Q: What are the two sequences?

A: The target is a DUF4440 domain-containing protein from Pseudomonadota, possibly a single domain of it: MTFKYFFSSSMLALSMVTGCSHVPGTASAPDTQAEQYIVDCSRDWAESVVTGNRSKRRIYFADDFIGTDTKGRRYDKSQVTRETGPAKQIISNTLDEINVRFFGDTAIAHGSETWTRKDGSTGRYVWTDIWIKRSGQWQIIAAQDAAVPVPTPPRNDGT

The starting minibinder is: EGWKDAIDYLEELLEKNRGKEETERPVEEFAKEFKLTPEQLERFRALFRKLVGYPDFSVNPRVYGGKAEKIYDDLLEFLEKEIKKR

Computed backbone of the complex, before any changes:
Amino acid sequence: MTFKYFFSSSMLALSMVTGCSHVPGTASAPDTQAEQYIVDCSRDWAESVVTGNRSKRRIYFADDFIGTDTKGRRYDKSQVTRETGPAKQIISNTLDEINVRFFGDTAIAHGSETWTRKDGSTGRYVWTDIWIKRSGQWQIIAAQDAAVPVPTPPRNDGT
Amino acid sequence: EGWKDAIDYLEELLEKNRGKEETERPVEEFAKEFKLTPEQLERFRALFRKLVGYPDFSVNPRVYGGKAEKIYDDLLEFLEKEIKKR
């Protein structure tokens, strides 16, 4: 997890526990546990693409979840919680970064992830996910995905 | 090499033909481009037609995980076996 920042004197004596909660104007502390939960769930979402184990997804996806994929198509909880077994062609899908901002019982997570396939291809996408707390439980209710443009691969036909 | 090109071409064809039931033209285009034998063509046709019959499938890893995505994995494994140089 990338350090968010410290006030200017924070590097003085201690390499400290670096938390996000010390941004100017942000209330301290209670968001840290919610933030860590959202981060852990987002990592599970990414890694369970490869493992195929969707059991945790059923907990953190809201029943009314609606996402929009990189092609502008909608998807829902049933599509992302269906068991599939391990992926055969995607060999890794890794959460690269995530930043969570809290607005009361709503949170917005901005993140990115990178996948690789057996054929050596790779891709990256960024997303914005909306979380809400209902009945003491944080769940994701929306996602908007975008593919990151990649450089055109070099021609490998011998020219 | 050639199977990466085949995967890229397949993904283009799948996107263009999502939800269509009449898919013989893209199957023939793929078979011509990658010189499938008759046996390979029959297997490719079966998988391709099955997959485009799921118009809401996605190759986006965030959505990955339905019956359609399993068929897509099978199709990619077919391309690995039949087109990847070995």

All structures and outcomes here are computed predictions, not laboratory measurements.

Q: Where does the binder sit?

A: A binder loop lies against target aromatics including Trp45, Trp115 and Tyr125, beside an acidic patch. Binder helices 1 and 4 meet the target around Lys88 and Arg117 to Asp119.

Q: The first mutant swaps binder glutamate 15 to valine in helix 1 and glutamate 77 to methionine in helix 4. They graze target Lys71 and form a salt bridge with target Lys88, respectively. What happens?

A: Predicted affinity falls. No reliable pose emerges, and the two swaps cannot be judged separately.

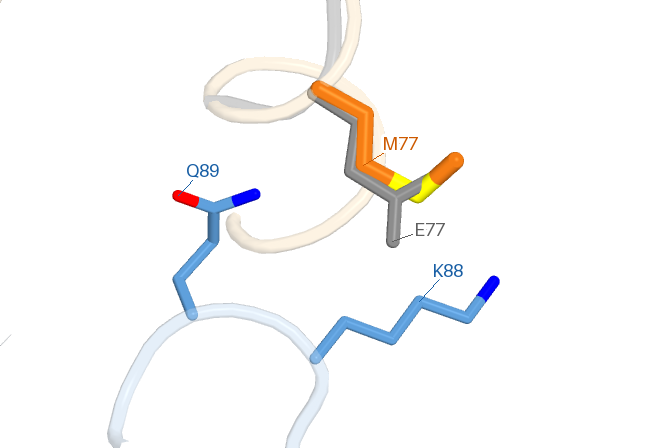
Glutamate 77 to methionine, overlaid on the earlier pose near Lys88 and Gln89, with the old side chain gray, the new orange and target residues blue. In every panel, a dashed line is a polar contact in that particular model; the description keeps to bonds found in a majority of the models.

Q: Loop proline 61 rests against target Val49, Trp115 and Tyr125. What about alanine?

A: Predicted binding is essentially unchanged. Alanine keeps only Tyr125 but adds a backbone hydrogen bond to it, perhaps offsetting the lost packing.

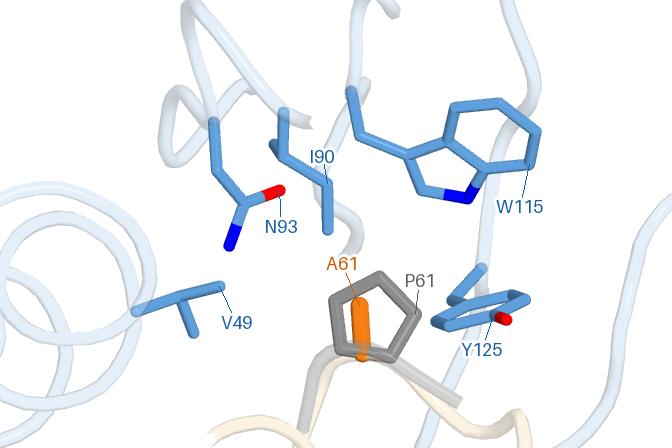
Proline 61 to alanine, near target Val49, Trp115 and Tyr125.

Q: And arginine 62 to glutamate with glutamate 80 to methionine? The loop arginine lies against target Trp45 and Trp127 and pairs with Glu113, Asp129 and Asp145. Glu80, in helix 4, pairs with target Lys118.

A: This mutant underperforms badly in silico, with no trustworthy pose. An acid facing acids is probably repelled, though either swap could be responsible.

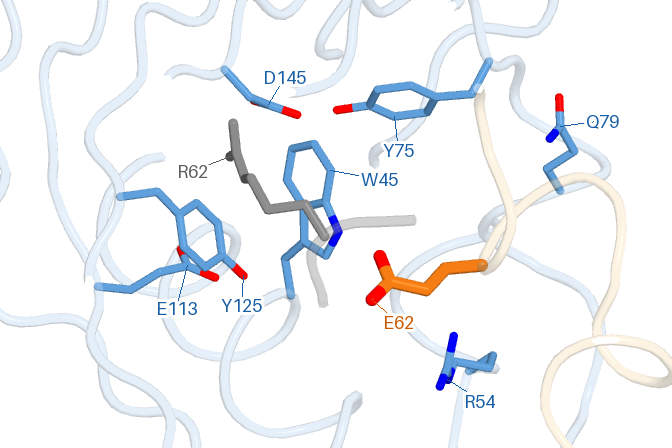
Arginine 62 to glutamate, overlaid on the earlier pose near target Trp45, Glu113 and Asp145.

Q: In helix 1, Trp3 contacts target Asp119 and Glu11 pairs with target Arg117. What of tryptophan 3 to tyrosine plus glutamate 11 to glutamine?

A: Predicted affinity holds steady. Tyrosine still meets Asp119, while glutamine only brushes Arg117, suggesting that salt bridge is dispensable.

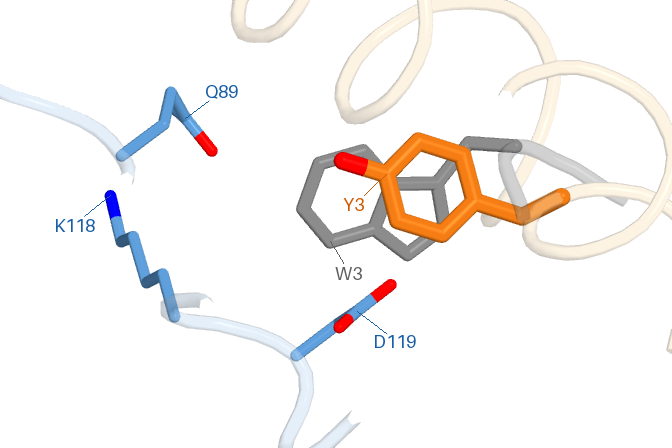
Tryptophan 3 to tyrosine, near target Lys118 and Asp119.

Q: What about glutamate 69 to alanine, at a helix 4 position without lasting target contact?

A: It is predicted to boost binding greatly and becomes the running best. Alanine makes no lasting contact either, so contacts don't explain this. It may stabilize the helix or remove an unhelpful charge.

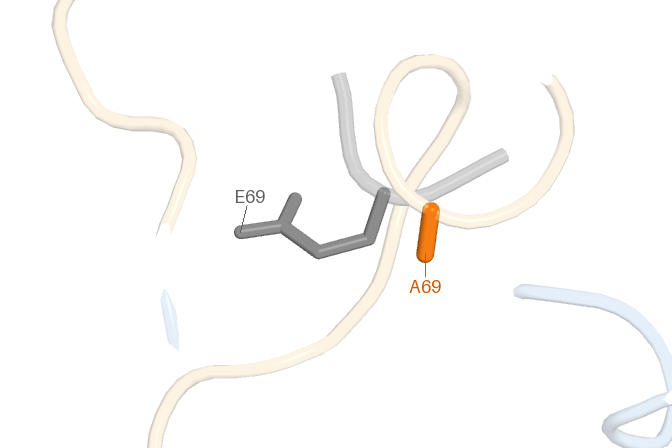
Glutamate 69 to alanine, with no target residue close enough to draw.

Q: Next come isoleucine 7 to valine, in helix 1 against target Arg117, and proline 61 to methionine, against Val49, Trp115 and Tyr125. The result?

A: The mutant is expected to be a stronger binder, and both swaps carry forward. Val7 meets target Asp119. Met61 keeps proline's partners, adds target Ile90, Asn93 and Arg117, and hydrogen-bonds to Tyr125 through its backbone. Its flexible hydrophobic chain plausibly fills the pocket better, but valine may contribute.

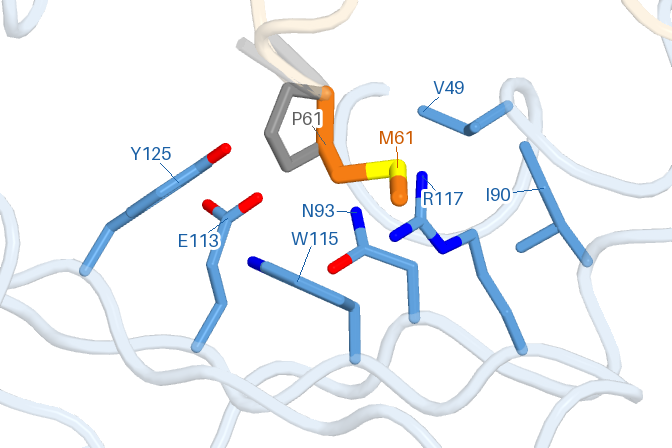
Proline 61 to methionine, among target Val49, Ile90, Asn93, Trp115 and Tyr125.

Q: Loop Asn60 hydrogen-bonds to target Thr70 and touches Tyr125, while Glu77 pairs with Lys88. How does asparagine 60 to proline with glutamate 77 to aspartate fare?

A: Predicted affinity falls sharply, and the pose becomes uncertain. Proline may distort the loop, though it isn't tested alone.

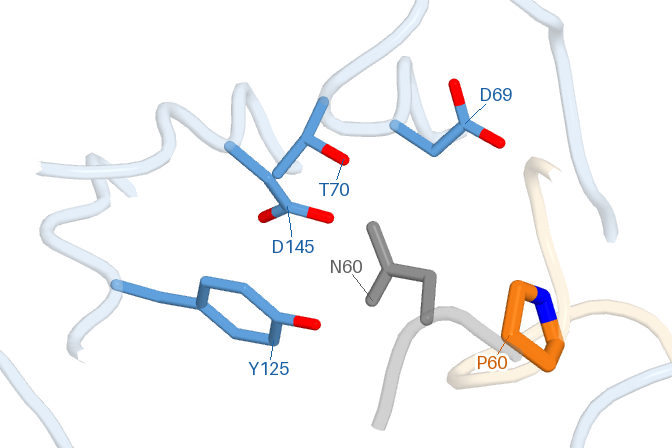
Asparagine 60 to proline, overlaid on the earlier pose near target Thr70 and Tyr125.

Q: And tyrosine 64 to phenylalanine? This loop residue leans on target Ile90, and its backbone bonds to Arg54.

A: It is expected to be a far weaker binder. Both contacts survive, although binder Trp3, Val7 and Met61 each lose a partner. The hydroxyl seems important, for reasons the local contacts don't reveal.

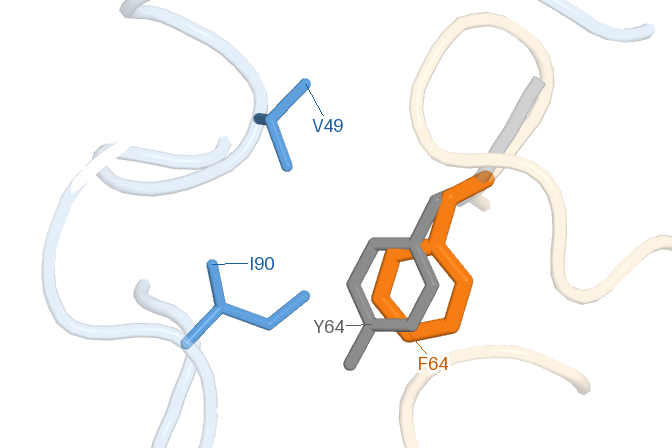
Tyrosine 64 to phenylalanine, near target Val49 and Ile90.

Q: Loop Arg18 sits near target Arg73, a like charge, and Glu77 pairs with Lys88. What about arginine 18 to glutamate with glutamate 77 to arginine?

A: The pair is predicted to diminish binding severely, leaving no dependable pose. Repulsion between binder Arg77 and Lys88 might outweigh any benefit at 18.

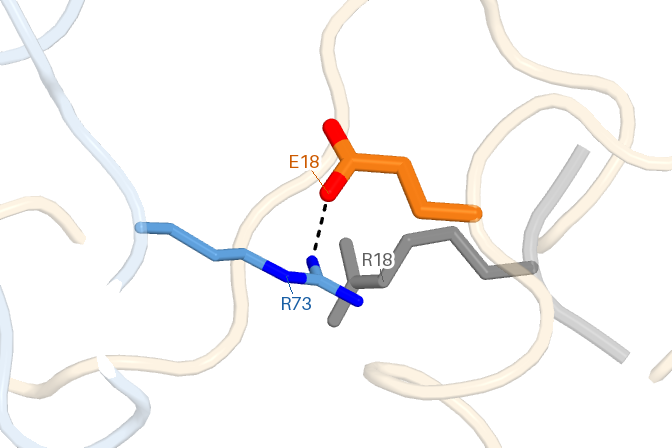
Arginine 18 to glutamate, near target Arg73.

Q: What if asparagine 60, touching Thr70 and Tyr125, goes to tyrosine?

A: It performs about equally in silico. Tyrosine contacts target Asp69, Thr70 and Tyr125 and hydrogen-bonds to Asp145, but binder Asp56 loses target Gln79 and Met61 loses Arg117. Gains and losses may cancel.

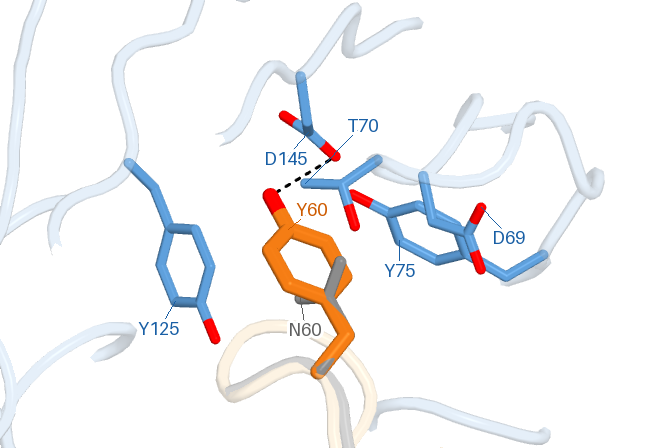
Asparagine 60 to tyrosine, near target Asp69, Thr70, Tyr125 and Asp145.

Q: And valine 7 to isoleucine with glutamate 80 to isoleucine? Val7 touches Asp119, and Glu80 engages target Gln89 and Lys118.

A: Predicted affinity falls steeply, with no credible pose. Earlier designs accommodate Ile7, so losing Glu80's polar contacts is the likelier cause.

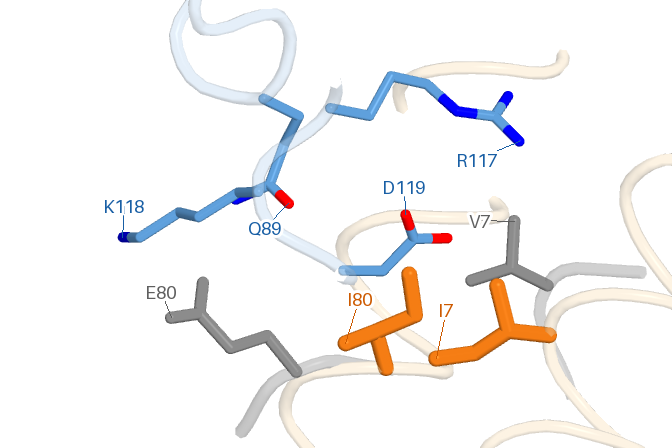
Glutamate 80 to isoleucine and valine 7 to isoleucine, overlaid on the earlier pose near target Gln89, Lys118 and Asp119.

Q: What about glutamate 11 to asparagine with glutamate 77 to serine? The glutamates pair with Arg117 and Lys88.

A: This mutant outperforms the running best in silico and replaces it. Asn11 only skims Arg117, which now pairs with binder Asp8, and Ser77 hydrogen-bonds to target Gln89. These new partnerships may more than repay the lost bridges, though neither swap is isolated.

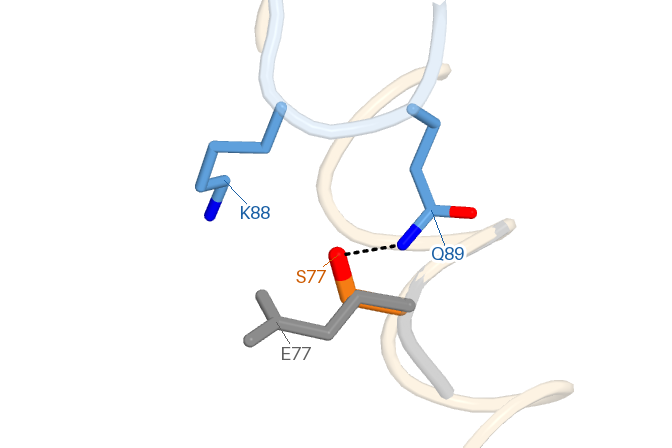
Glutamate 77 to serine, near target Lys88 and Gln89.

Q: And phenylalanine 48 to tyrosine with serine 77 to aspartate? Phe48, in helix 3, has no persistent target contact, while Ser77 bonds to Gln89.

A: Predicted binding hardly moves. Tyr48 makes no lasting contact and Asp77 just grazes Gln89, so serine's hydrogen bond appears optional.

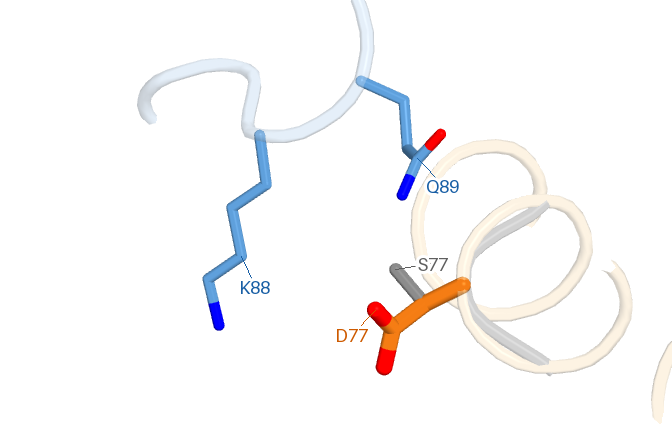
Serine 77 to aspartate, near target Lys88 and Gln89.

Q: In the loop, Asn60 bonds to Thr70 and Gly65 lightly touches target Arg54 and Thr84. What of asparagine 60 to isoleucine with glycine 65 to serine?

A: A much weaker binder is expected, with no convincing pose. Isoleucine's side chain cannot hydrogen-bond as asparagine's and tyrosine's do, and the loop may need glycine's flexibility. Either could matter.

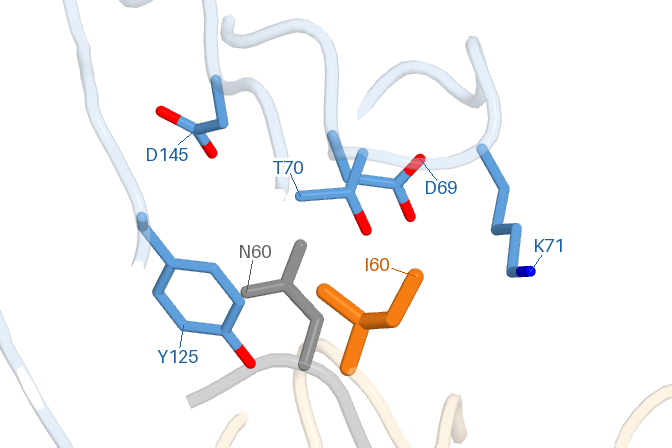
Asparagine 60 to isoleucine, overlaid on the earlier pose near target Asp69 and Thr70.

Q: What about glutamate 80 to methionine alone, at the Gln89 and Lys118 contact?

A: It underperforms heavily in silico. Methionine touches Asp119 instead, and binder Trp3 and Lys4 lose contacts nearby. The carboxylate probably secures this edge of the interface.

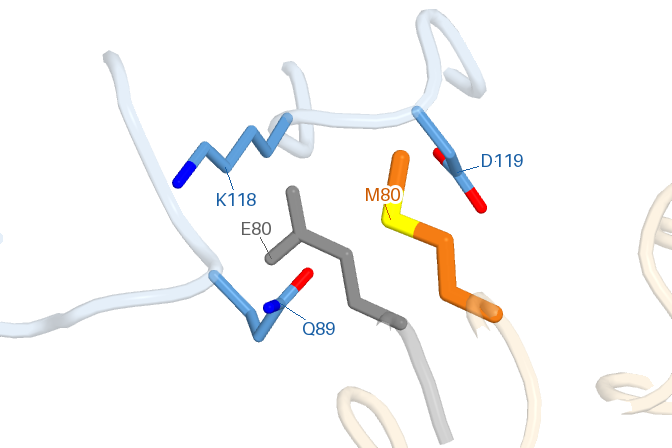
Glutamate 80 to methionine, near target Gln89, Lys118 and Asp119.

Q: Which design is best overall?

A: The one carrying Val7, Asn11, Met61, Ala69 and Ser77, which has a confidently modelled interface and far outperforms the start in silico: EGWKDAVDYLNELLEKNRGKEETERPVEEFAKEFKLTPEQLERFRALFRKLVGYPDFSVNMRVYGGKAAKIYDDLLSFLEKEIKKR

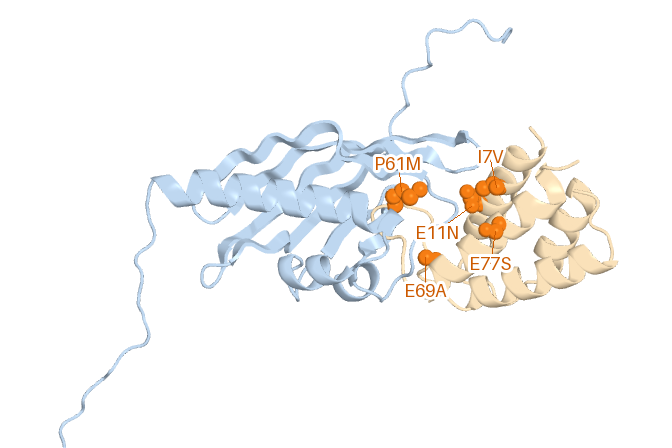
The final complex, with the target pale blue, the binder pale orange and changed side chains as orange spheres.

Q: What does this target want from a binder?

A: The predictions favor a loop with Met61 in the hydrophobic pocket, Arg62 against the acidic patch, Tyr64 with its hydroxyl, and a hydrogen-bonding side chain at 60. In helix 4 they favor Ala69, a small polar residue at 77 and Glu80 facing target Gln89 and Lys118. Positions 3 and 11 look tolerant.

They disfavor phenylalanine at 64 and hydrophobic residues at 80. Evidence from paired swaps also cautions against an acid at 62, proline or isoleucine at 60, serine at 65, and arginine or methionine at 77.